Student: The target is the addiction module toxin RelE from Actinopolyspora: MGRYFLRWGDVAEDAYKKLPGTQQRAVDKRMAQLAENPKDGSSYDPTTDRWTTTADSGSIMIVFALHDNTLRITILRLV

The starting antibody Fv, with its heavy (HC) and light (LC) chains each numbered sequentially, is: VH: QVQLVQSGAEVKKPGSSVKVSCKASGGSFRRSSIGWVRQAPGQGLEWMGVIATIYDVADYPQRFQGRVTITADESTATAYMELRSLRSDDTAVYYCARGLSYLSSVPAFGYWGQGTLVTVSS VL: DIQMTQSPSSLSASVGDRVTITCRASDMIDNGLNWYQHKPGEAPKLLIYSTSKLHTGVPSRFSGSGSGTDFTLTINNLQPEDFATYYCQQYYTNNLSFGGGTKVEIK

This is the structural model for those sequences.
């Protein structure tokens, strides 16, 4: 399986920019892991067709869409 | 201010490879997306792929999958595009471009290199 | 994949004219449409991103609009420096593609 290409939505990117540097680095580390295996450590909601994962020891929730057929991930929200 | 400077023009034979460099300055290279676009004579703009430098992951359109490799070197702030098995219809001006988003994704290319002419002739 | 159909492929206009260029997507897209200007011997230049947002340094005579499948670039009060080829570009969902271009020529 090839690595997934990550795209950031505007809302998610704006939220990332507001994070302290330490939290940005934690998100960066989790995103690199998602690129290798997006389902590992992630939860799926079939009613919204959205995935969630966490970073920074659970303090940041990351909502993403997964496009398995094209090996792409879209980061939608940071909570 | 972001600047992208590309390597010089190249003349290549069919069947060979070309590797074009794109050196970035200004802004954060680590948190950027670098795309590659070409224009053959008399043709429109054609997307060749993009790299998210922070994740070191590239994405390509199906027609280039297997023939193009896009890479980035953070230590020199340089992206590379290698096109293999060259044909005469690969003759084009090749551009690198940086997206407005400073993380990754290919939303809009706000900053462009000067272009590199690659001529493929027998 | 989403196909972008750009029209017209070329047009002739005079300085001072108002020109409108259209781009039609084969399926619904959101605000993920950009417009570029490209002149011979120069790199492409971003004009409009996210359908209607003007990129830094772009004159206000350029505007973008649209939604769904139909998008337009409008140039009011055409200037000599505006004679160029214009491309739309979508980035919605899982692909990126350019329209075929619209060449704006001096009449």
């Amino acid at each position: 399986m090839g690595r997934y290409f990550l795209r950031w939505g505007d809302v998610a990117e704006d939220a990332y920019k507001k994070l302290p540097g330490t939290q940005q680095r934690a998100v960066d580390k989790r995103m690199a892991q998602l690129a290798e295996n997006p389902k590992d450590g992630s939860s799926y909601d079939p009613t919204t067709d959205r995935w969630t994962t966490t970073a920074d020891s659970g303090s940041i929730m990351i909502v993403f869409a997964l496009h398995d057929n094209t090996l792409r991930i879209t980061i939608l929200r940071l909570v | 201010q972001v600047q992208l400077v590309q390597s010089g023009a190249e003349v290549k034979k069919p069947g060979s490879s070309v590797k074009v460099s794109c050196k970035a300055s200004g802004g954060s290279f680590r948190r950027s997306s670098i795309g590659w676009v070409r224009q053959a004579p008399g043709q429109g703009l054609e997307w060749m792929g993009v790299i998210a430098t922070i994740y070191d992951v590239a994405d390509y359109p199906q027609r280039f999958q297997g023939r193009v490799t896009i890479t980035a070197d953070e230590s020199t702030a340089t992206a590379y595009m290698e096109l293999r098995s060259l044909r005469s219809d690969d003759t084009a001006v090749y551009y690198c471009a940086r997206g407005l988003s400073y993380l990754s994704s290919v939303p809009a290319f706000g900053y462009w290199g000067q272009g590199t002419l690659v001529t493929v002739s027998s | 994949d989403i196909q972008m159909t750009q029209s017209p492929s070329s047009l002739s206009a005079s300085v001072g004219d108002r020109v409108t260029i259209t781009c039609r997507a084969s399926d619904m897209i959101d605000n993920g449409l950009n417009w570029y200007q490209h002149k011979p011997g120069e790199a492409p230049k971003l004009l409009i991103y996210s359908t209607s947002k003007l990129h830094t340094g772009v004159p206000s005579r350029f505007s973008g609009s649209g939604s769904g499948t139909d998008f337009t670039l409008t140039i009011n009060n055409l200037q000599p420096e505006d004679f160029a080829t214009y491309y739309c570009q979508q980035y919605y969902t899982n692909n990126l593609s350019f329209g075929g271009g619209t060449k704006v020529e001096i009449k």

Tutor: All structures and binding effects here are predictions, not measurements, and may be mistaken.

Student: What does HC Val106Ile do?

Tutor: The modelled interaction stays about the same. This CDR-H3 mutation adds one carbon, but neither version has a reliable placement on the target. The starting design remains the parent.

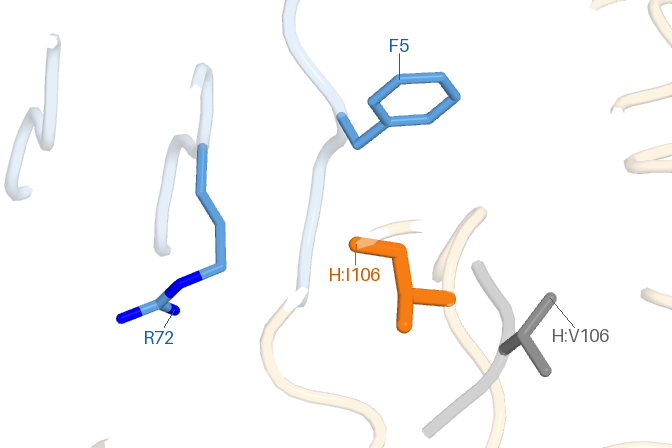
HC Val106Ile near target Phe5 and Arg72, with the old binder overlaid on the new pose; in close-ups, old side chains are gray, new ones orange and target residues blue. Each close-up shows one of several predicted models, with close polar atoms joined by dashes; the text follows the consensus of the predictions, so the two can differ.

Student: And HC Arg31Thr, in CDR-H1?

Tutor: It weakens the modelled interaction and is dropped. A long, positive side chain becomes short and neutral, but the docking is too uncertain to identify a lost partner.

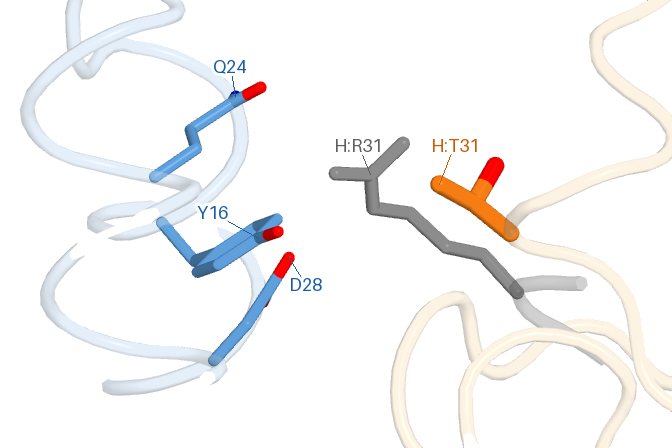
HC Arg31Thr with target Tyr16, Gln24 and Asp28.

Student: What about HC Ser105Phe?

Tutor: The modelled interaction gets weaker. A bulky ring replaces a small hydroxyl side chain in CDR-H3, and the pose stays unsettled. Serine is kept.

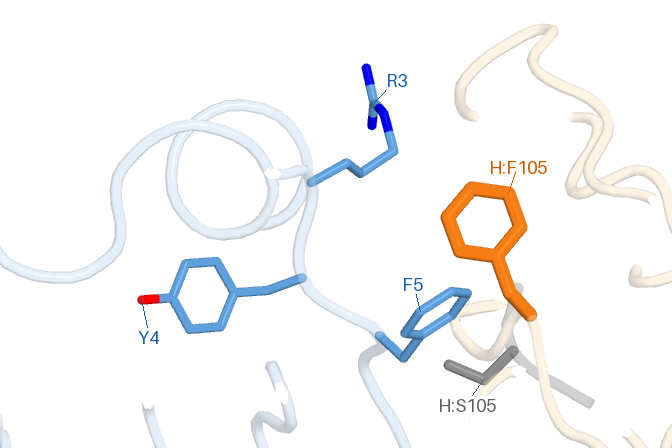
HC Ser105Phe near target Arg3, Tyr4 and Phe5, with the old binder overlaid on the new pose.

Student: How does HC Leu103Arg fare?

Tutor: Predicted binding weakens, so leucine stays. Charge may be unwelcome at this hydrophobic CDR-H3 position, though no dependable contacts confirm that.

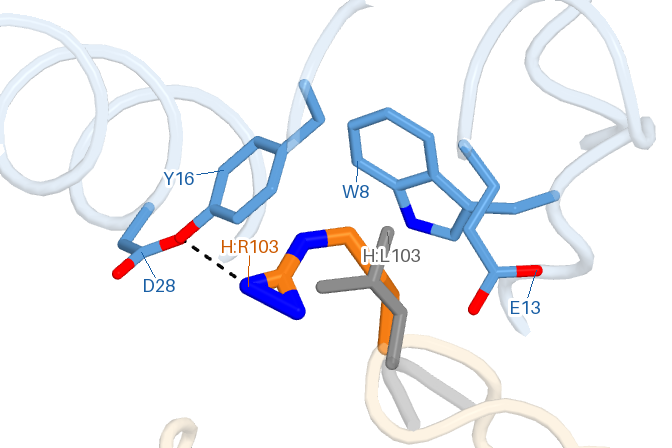
HC Leu103Arg with target Trp8, Glu13, Tyr16 and Asp28.

Student: And HC Tyr55Trp, in CDR-H2?

Tutor: The modelled interaction is weaker, and the parent stands. Tryptophan enlarges the ring system and lacks the hydroxyl; without a trustworthy pose, either could matter.

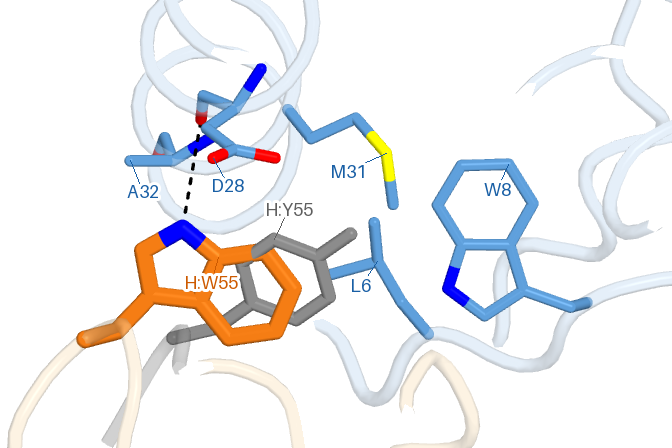
HC Tyr55Trp with target Leu6, Trp8, Asp28, Met31 and Ala32.

Student: What about HC Tyr55Phe?

Tutor: It also weakens the modelled interaction and is discarded. The pose remains uncertain, but both replacements remove the hydroxyl, which suggests that group is useful.

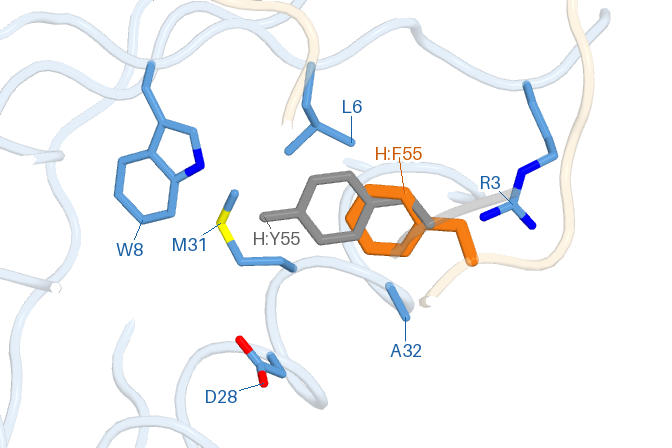
HC Tyr55Phe with target Arg3, Leu6, Trp8, Asp28, Met31 and Ala32.

Student: What happens with HC Ser101Pro?

Tutor: The modelled interaction weakens, so serine stays. Proline restricts the CDR-H3 backbone and removes hydrogen-bond donors, but there are no reliable contacts to explain the result.

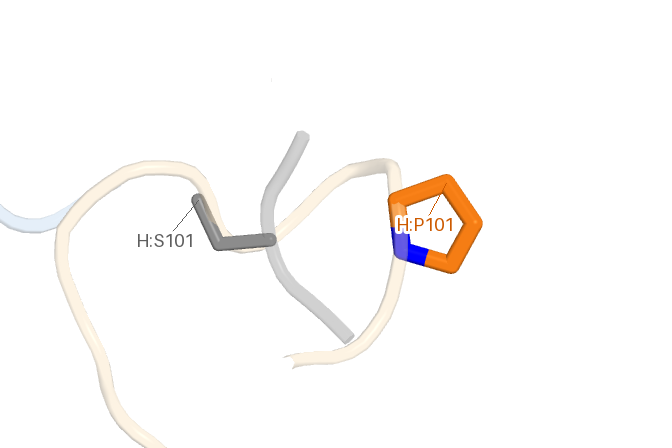
HC Ser101Pro, with the old binder overlaid on the new pose.

Student: And HC Ser105Thr?

Tutor: The modelled interaction gets stronger, and this design becomes the parent. A well-defined pose now emerges. HC Thr105 packs against target Phe5 and hydrogen-bonds to the backbone of target Leu6, including a backbone-to-backbone bond.

Student: Why threonine, when phenylalanine weakened the prediction?

Tutor: Those target residues lie in a strand. Threonine keeps serine's hydroxyl, adds a methyl for packing and favors an extended backbone, which plausibly suits pairing with a strand. Phenylalanine has no hydroxyl and needs much more room.

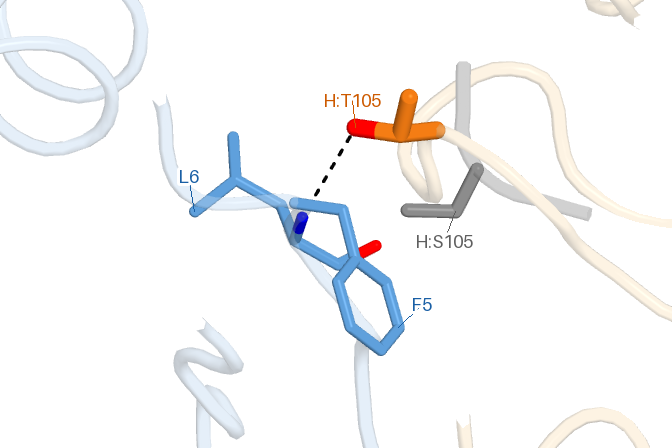
HC Ser105Thr with target Phe5 and Leu6, the old binder overlaid on the new pose.

Student: What does HC Leu103Ser do to this parent?

Tutor: The modelled interaction becomes far weaker, and the design is dropped. HC Leu103 nestles against target Trp8, Glu13 and Tyr16, between strand and helix, while its backbone hydrogen-bonds to Trp8. With serine, the pose is no longer dependable. Together with the arginine result, this suggests a need for hydrophobic bulk.

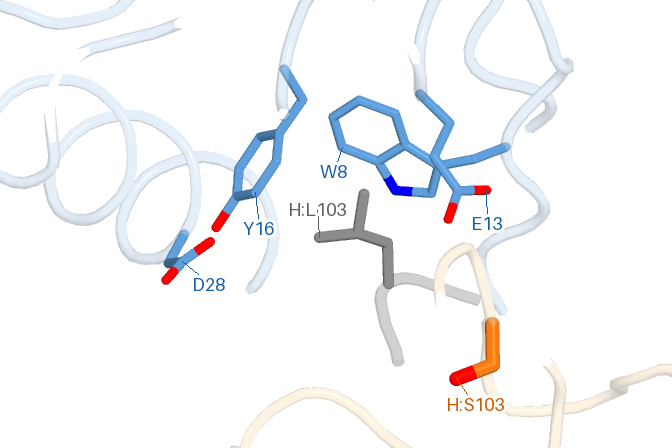
HC Leu103Ser with target Trp8, Glu13, Tyr16 and Asp28, the variant overlaid on the parent's pose.

Student: How about HC Ser104Thr?

Tutor: It gives a weaker modelled interaction, so the parent is unchanged. Threonine keeps serine's hydrogen bond to the target Trp8 backbone and adds packing against target Arg7, while HC Val106 gains contact with target Phe5. These contacts don't account for the decline.

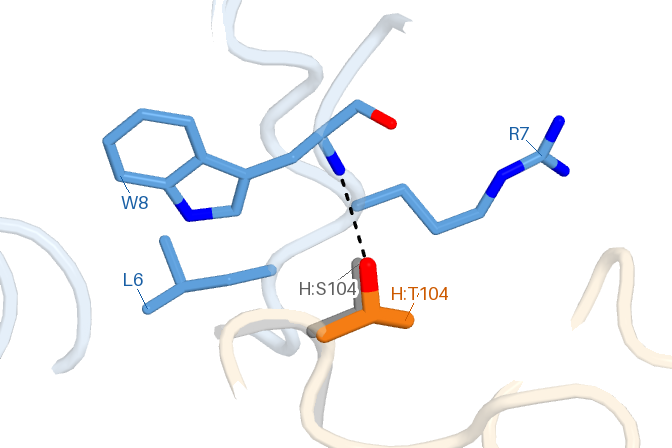
HC Ser104Thr with target Leu6, Arg7 and Trp8.

Student: And HC Tyr102Leu?

Tutor: The modelled interaction weakens, and tyrosine is retained. HC Tyr102 rests against Tyr16 on a target helix; leucine instead makes a backbone hydrogen bond to target Glu13. HC Arg31 picks up packing with Tyr16, and HC Ser104 with target Arg7. However, hydrogen bonds from HC Leu103 to target Trp8 and LC Tyr92 to target Arg72 disappear, as does HC Thr105's packing on target Phe5. The aromatic contact may help seat the whole loop.

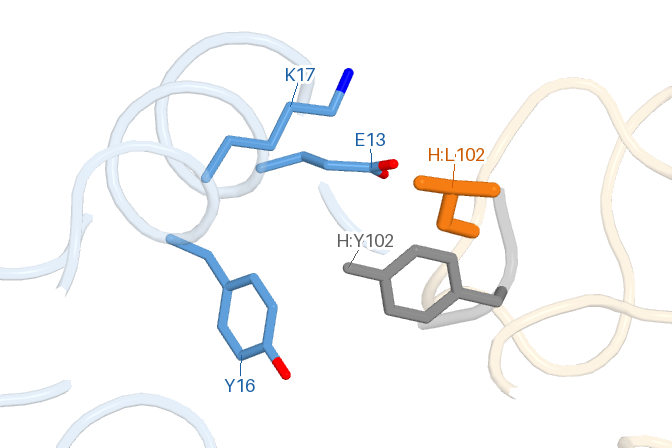
HC Tyr102Leu with target Glu13, Tyr16 and Lys17.

Student: What about HC Ile54Val/Tyr102Pro/Val106Pro?

Tutor: Together they weaken the modelled interaction, and none is kept. HC Val54 packs against target Asp28 as isoleucine did. HC Pro102 gives up target Tyr16 and only grazes Glu13, while HC Pro106 loses valine's faint contact with target Leu6. HC Asp59 gains a salt bridge to target Arg3, but the same contacts vanish elsewhere as with HC Tyr102Leu. That points toward the missing ring, though the three mutations can't be separated.

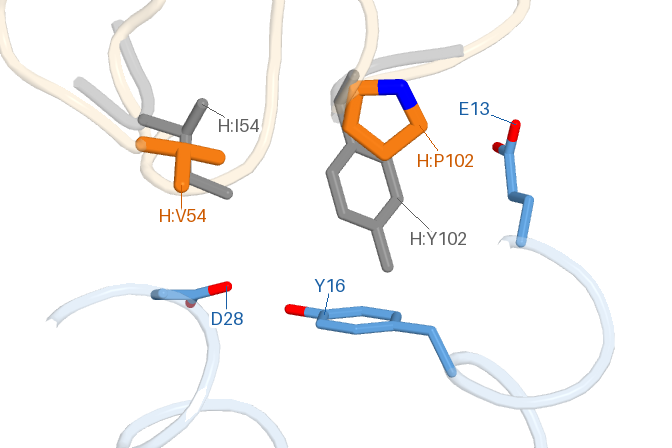
HC Ile54Val/Tyr102Pro with target Glu13, Tyr16 and Asp28.

Student: What comes of HC Thr53Ile/Ser104Asn with LC Gly32Asp?

Tutor: The modelled interaction gets much stronger, making this the new parent. In CDR-L1, where glycine only brushed target Arg7, LC Asp32 forms salt bridges with target Arg7 and Arg72. HC Asn104 keeps the hydrogen bond to the target Trp8 backbone and adds packing against Arg7. HC position 53 has no steady target contact before or after.

Elsewhere, HC Arg30 takes over the salt bridge to target Asp28 from HC Arg31, and HC Tyr55 and Val57 gain packing on target Asp28 and Ala32, respectively. HC Ser101 loses its hydrogen bond to target Glu13, and LC Asp30 its salt bridge to Arg7.

Student: Is the new aspartate responsible?

Tutor: A negative charge beside two arginines is a plausible explanation, but no design isolates it. Packing against target Arg7 seems insufficient alone, since HC Thr104 offered that too.

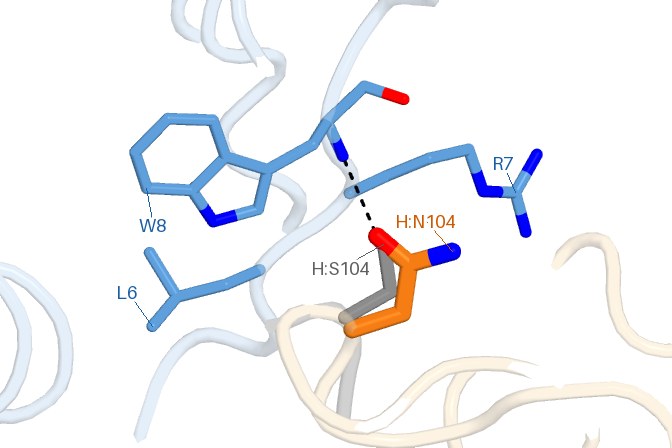
HC Ser104Asn with target Leu6, Arg7 and Trp8.

Student: And HC Ser33Ala/Ala58Thr/Val106Pro?

Tutor: The modelled interaction is much weaker, so the parent stays. HC position 33 makes no steady contact either way, and HC position 58 trades a glancing touch on target Arg3 for one on Phe5. HC Pro106 loses valine's light contacts with target Phe5 and Leu6.

HC Val50 and Val57 now pack against Phe5, and HC Arg31 swaps its hydrogen bond to target Gln24 for a salt bridge to Asp28. Meanwhile, HC Tyr55 and Val57 lose their packing on target Asp28 and Ala32. Loosening CDR-H2 from that helix may be costly, but no single mutation can be blamed.

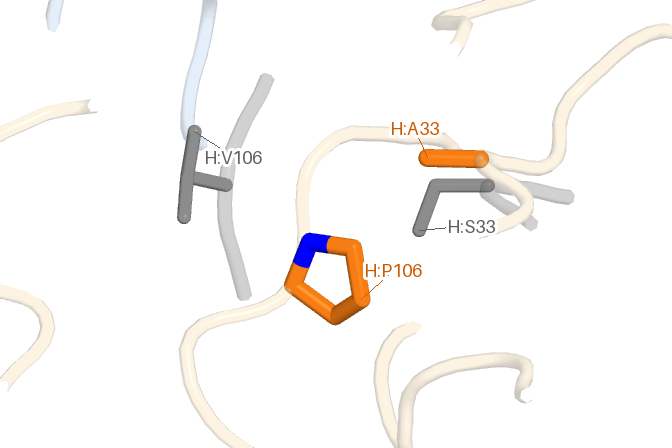
HC Val106Pro/Ser33Ala, with the old binder overlaid on the new pose.

Student: What does HC Ala108Thr do?

Tutor: It strengthens the modelled interaction and is carried into the parent. Neither residue has a steady target contact, and packing is actually lost between HC Thr105 and target Phe5, and between LC Tyr92 and target Arg72. The contacts don't explain the gain; an effect on CDR-H3's shape is one possibility.

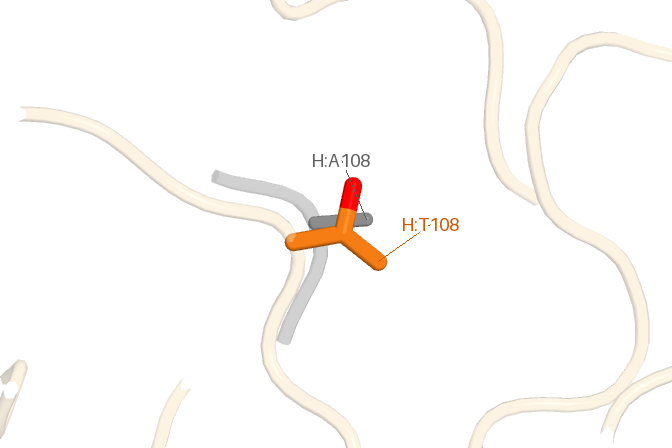
HC Ala108Thr, with no target residue close enough to be drawn.

Student: How about HC Val106Pro with LC Tyr91Asp/Asn94Val?

Tutor: The modelled interaction weakens sharply, and the design is set aside. In CDR-L3, LC Asp91 keeps the backbone hydrogen bond to target Arg7 but loses tyrosine's packing against it, with no salt bridge in return. LC Val94 and HC Pro106 pack against target Phe5 like their predecessors. The proline adds a backbone hydrogen bond to Arg7, yet HC Thr105 stops packing against target Leu6. Losing the ring or restricting the loop could each contribute.

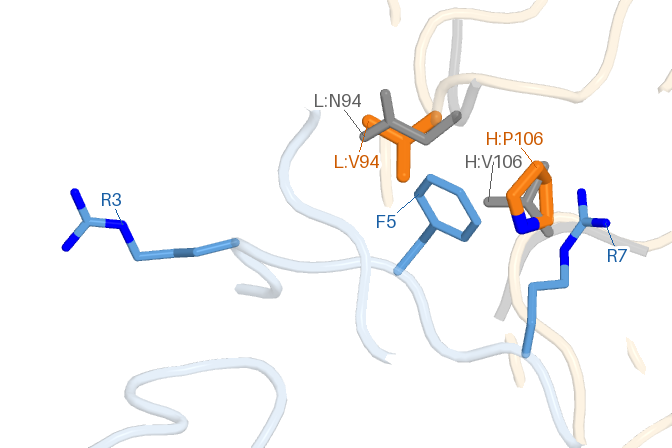
LC Asn94Val and HC Val106Pro with target Arg3, Phe5 and Arg7.

Student: Which design is best overall?

Tutor: The one carrying HC Thr53Ile/Ser104Asn/Ser105Thr/Ala108Thr and LC Gly32Asp, with a confident pose and a far stronger modelled interaction than the start. Its sequence is: VH: QVQLVQSGAEVKKPGSSVKVSCKASGGSFRRSSIGWVRQAPGQGLEWMGVIAIIYDVADYPQRFQGRVTITADESTATAYMELRSLRSDDTAVYYCARGLSYLNTVPTFGYWGQGTLVTVSS VL: DIQMTQSPSSLSASVGDRVTITCRASDMIDNDLNWYQHKPGEAPKLLIYSTSKLHTGVPSRFSGSGSGTDFTLTINNLQPEDFATYYCQQYYTNNLSFGGGTKVEIK

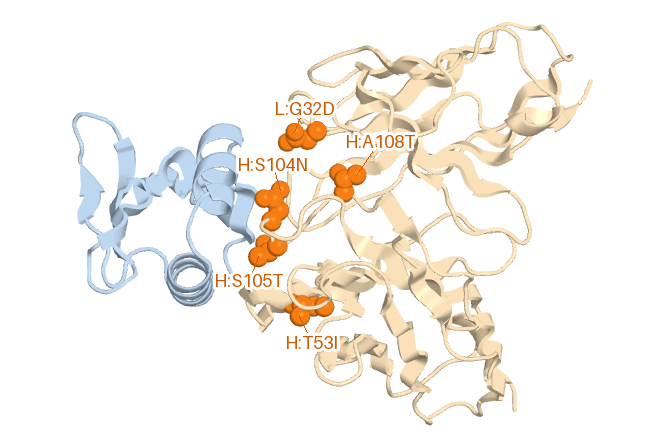
The final complex, with the target pale blue, the binder pale orange and side chains that differ from the start as orange spheres.

Student: So what does this target want from a binder?

Tutor: The predictions favor a CDR-H3 that follows the target strand from Phe5 to Trp8. HC Thr105 and Asn104 offer compact polar side chains and hydrogen bonds to its backbone, while HC Val106 packs against Phe5. Hydrophobic HC Leu103 sits against target Trp8, Glu13 and Tyr16, and aromatic HC Tyr102 also meets Tyr16.

On the helix bearing target Asp28, they favor HC Tyr55, which packs against Asp28, Met31 and Ala32 and hydrogen-bonds to target Trp8, with positive HC Arg30 pairing with Asp28 and HC Arg31 bonding to target Gln24. Target Arg7 is met by negative LC Asp32 and aromatic LC Tyr91, though neither is tested alone.

They disfavor a small polar or charged residue at HC 103, a bulky ring at HC 105, and replacing HC Tyr55 or Tyr102. Every design adding proline to CDR-H3 also has a weaker modelled interaction, although most carry other mutations too.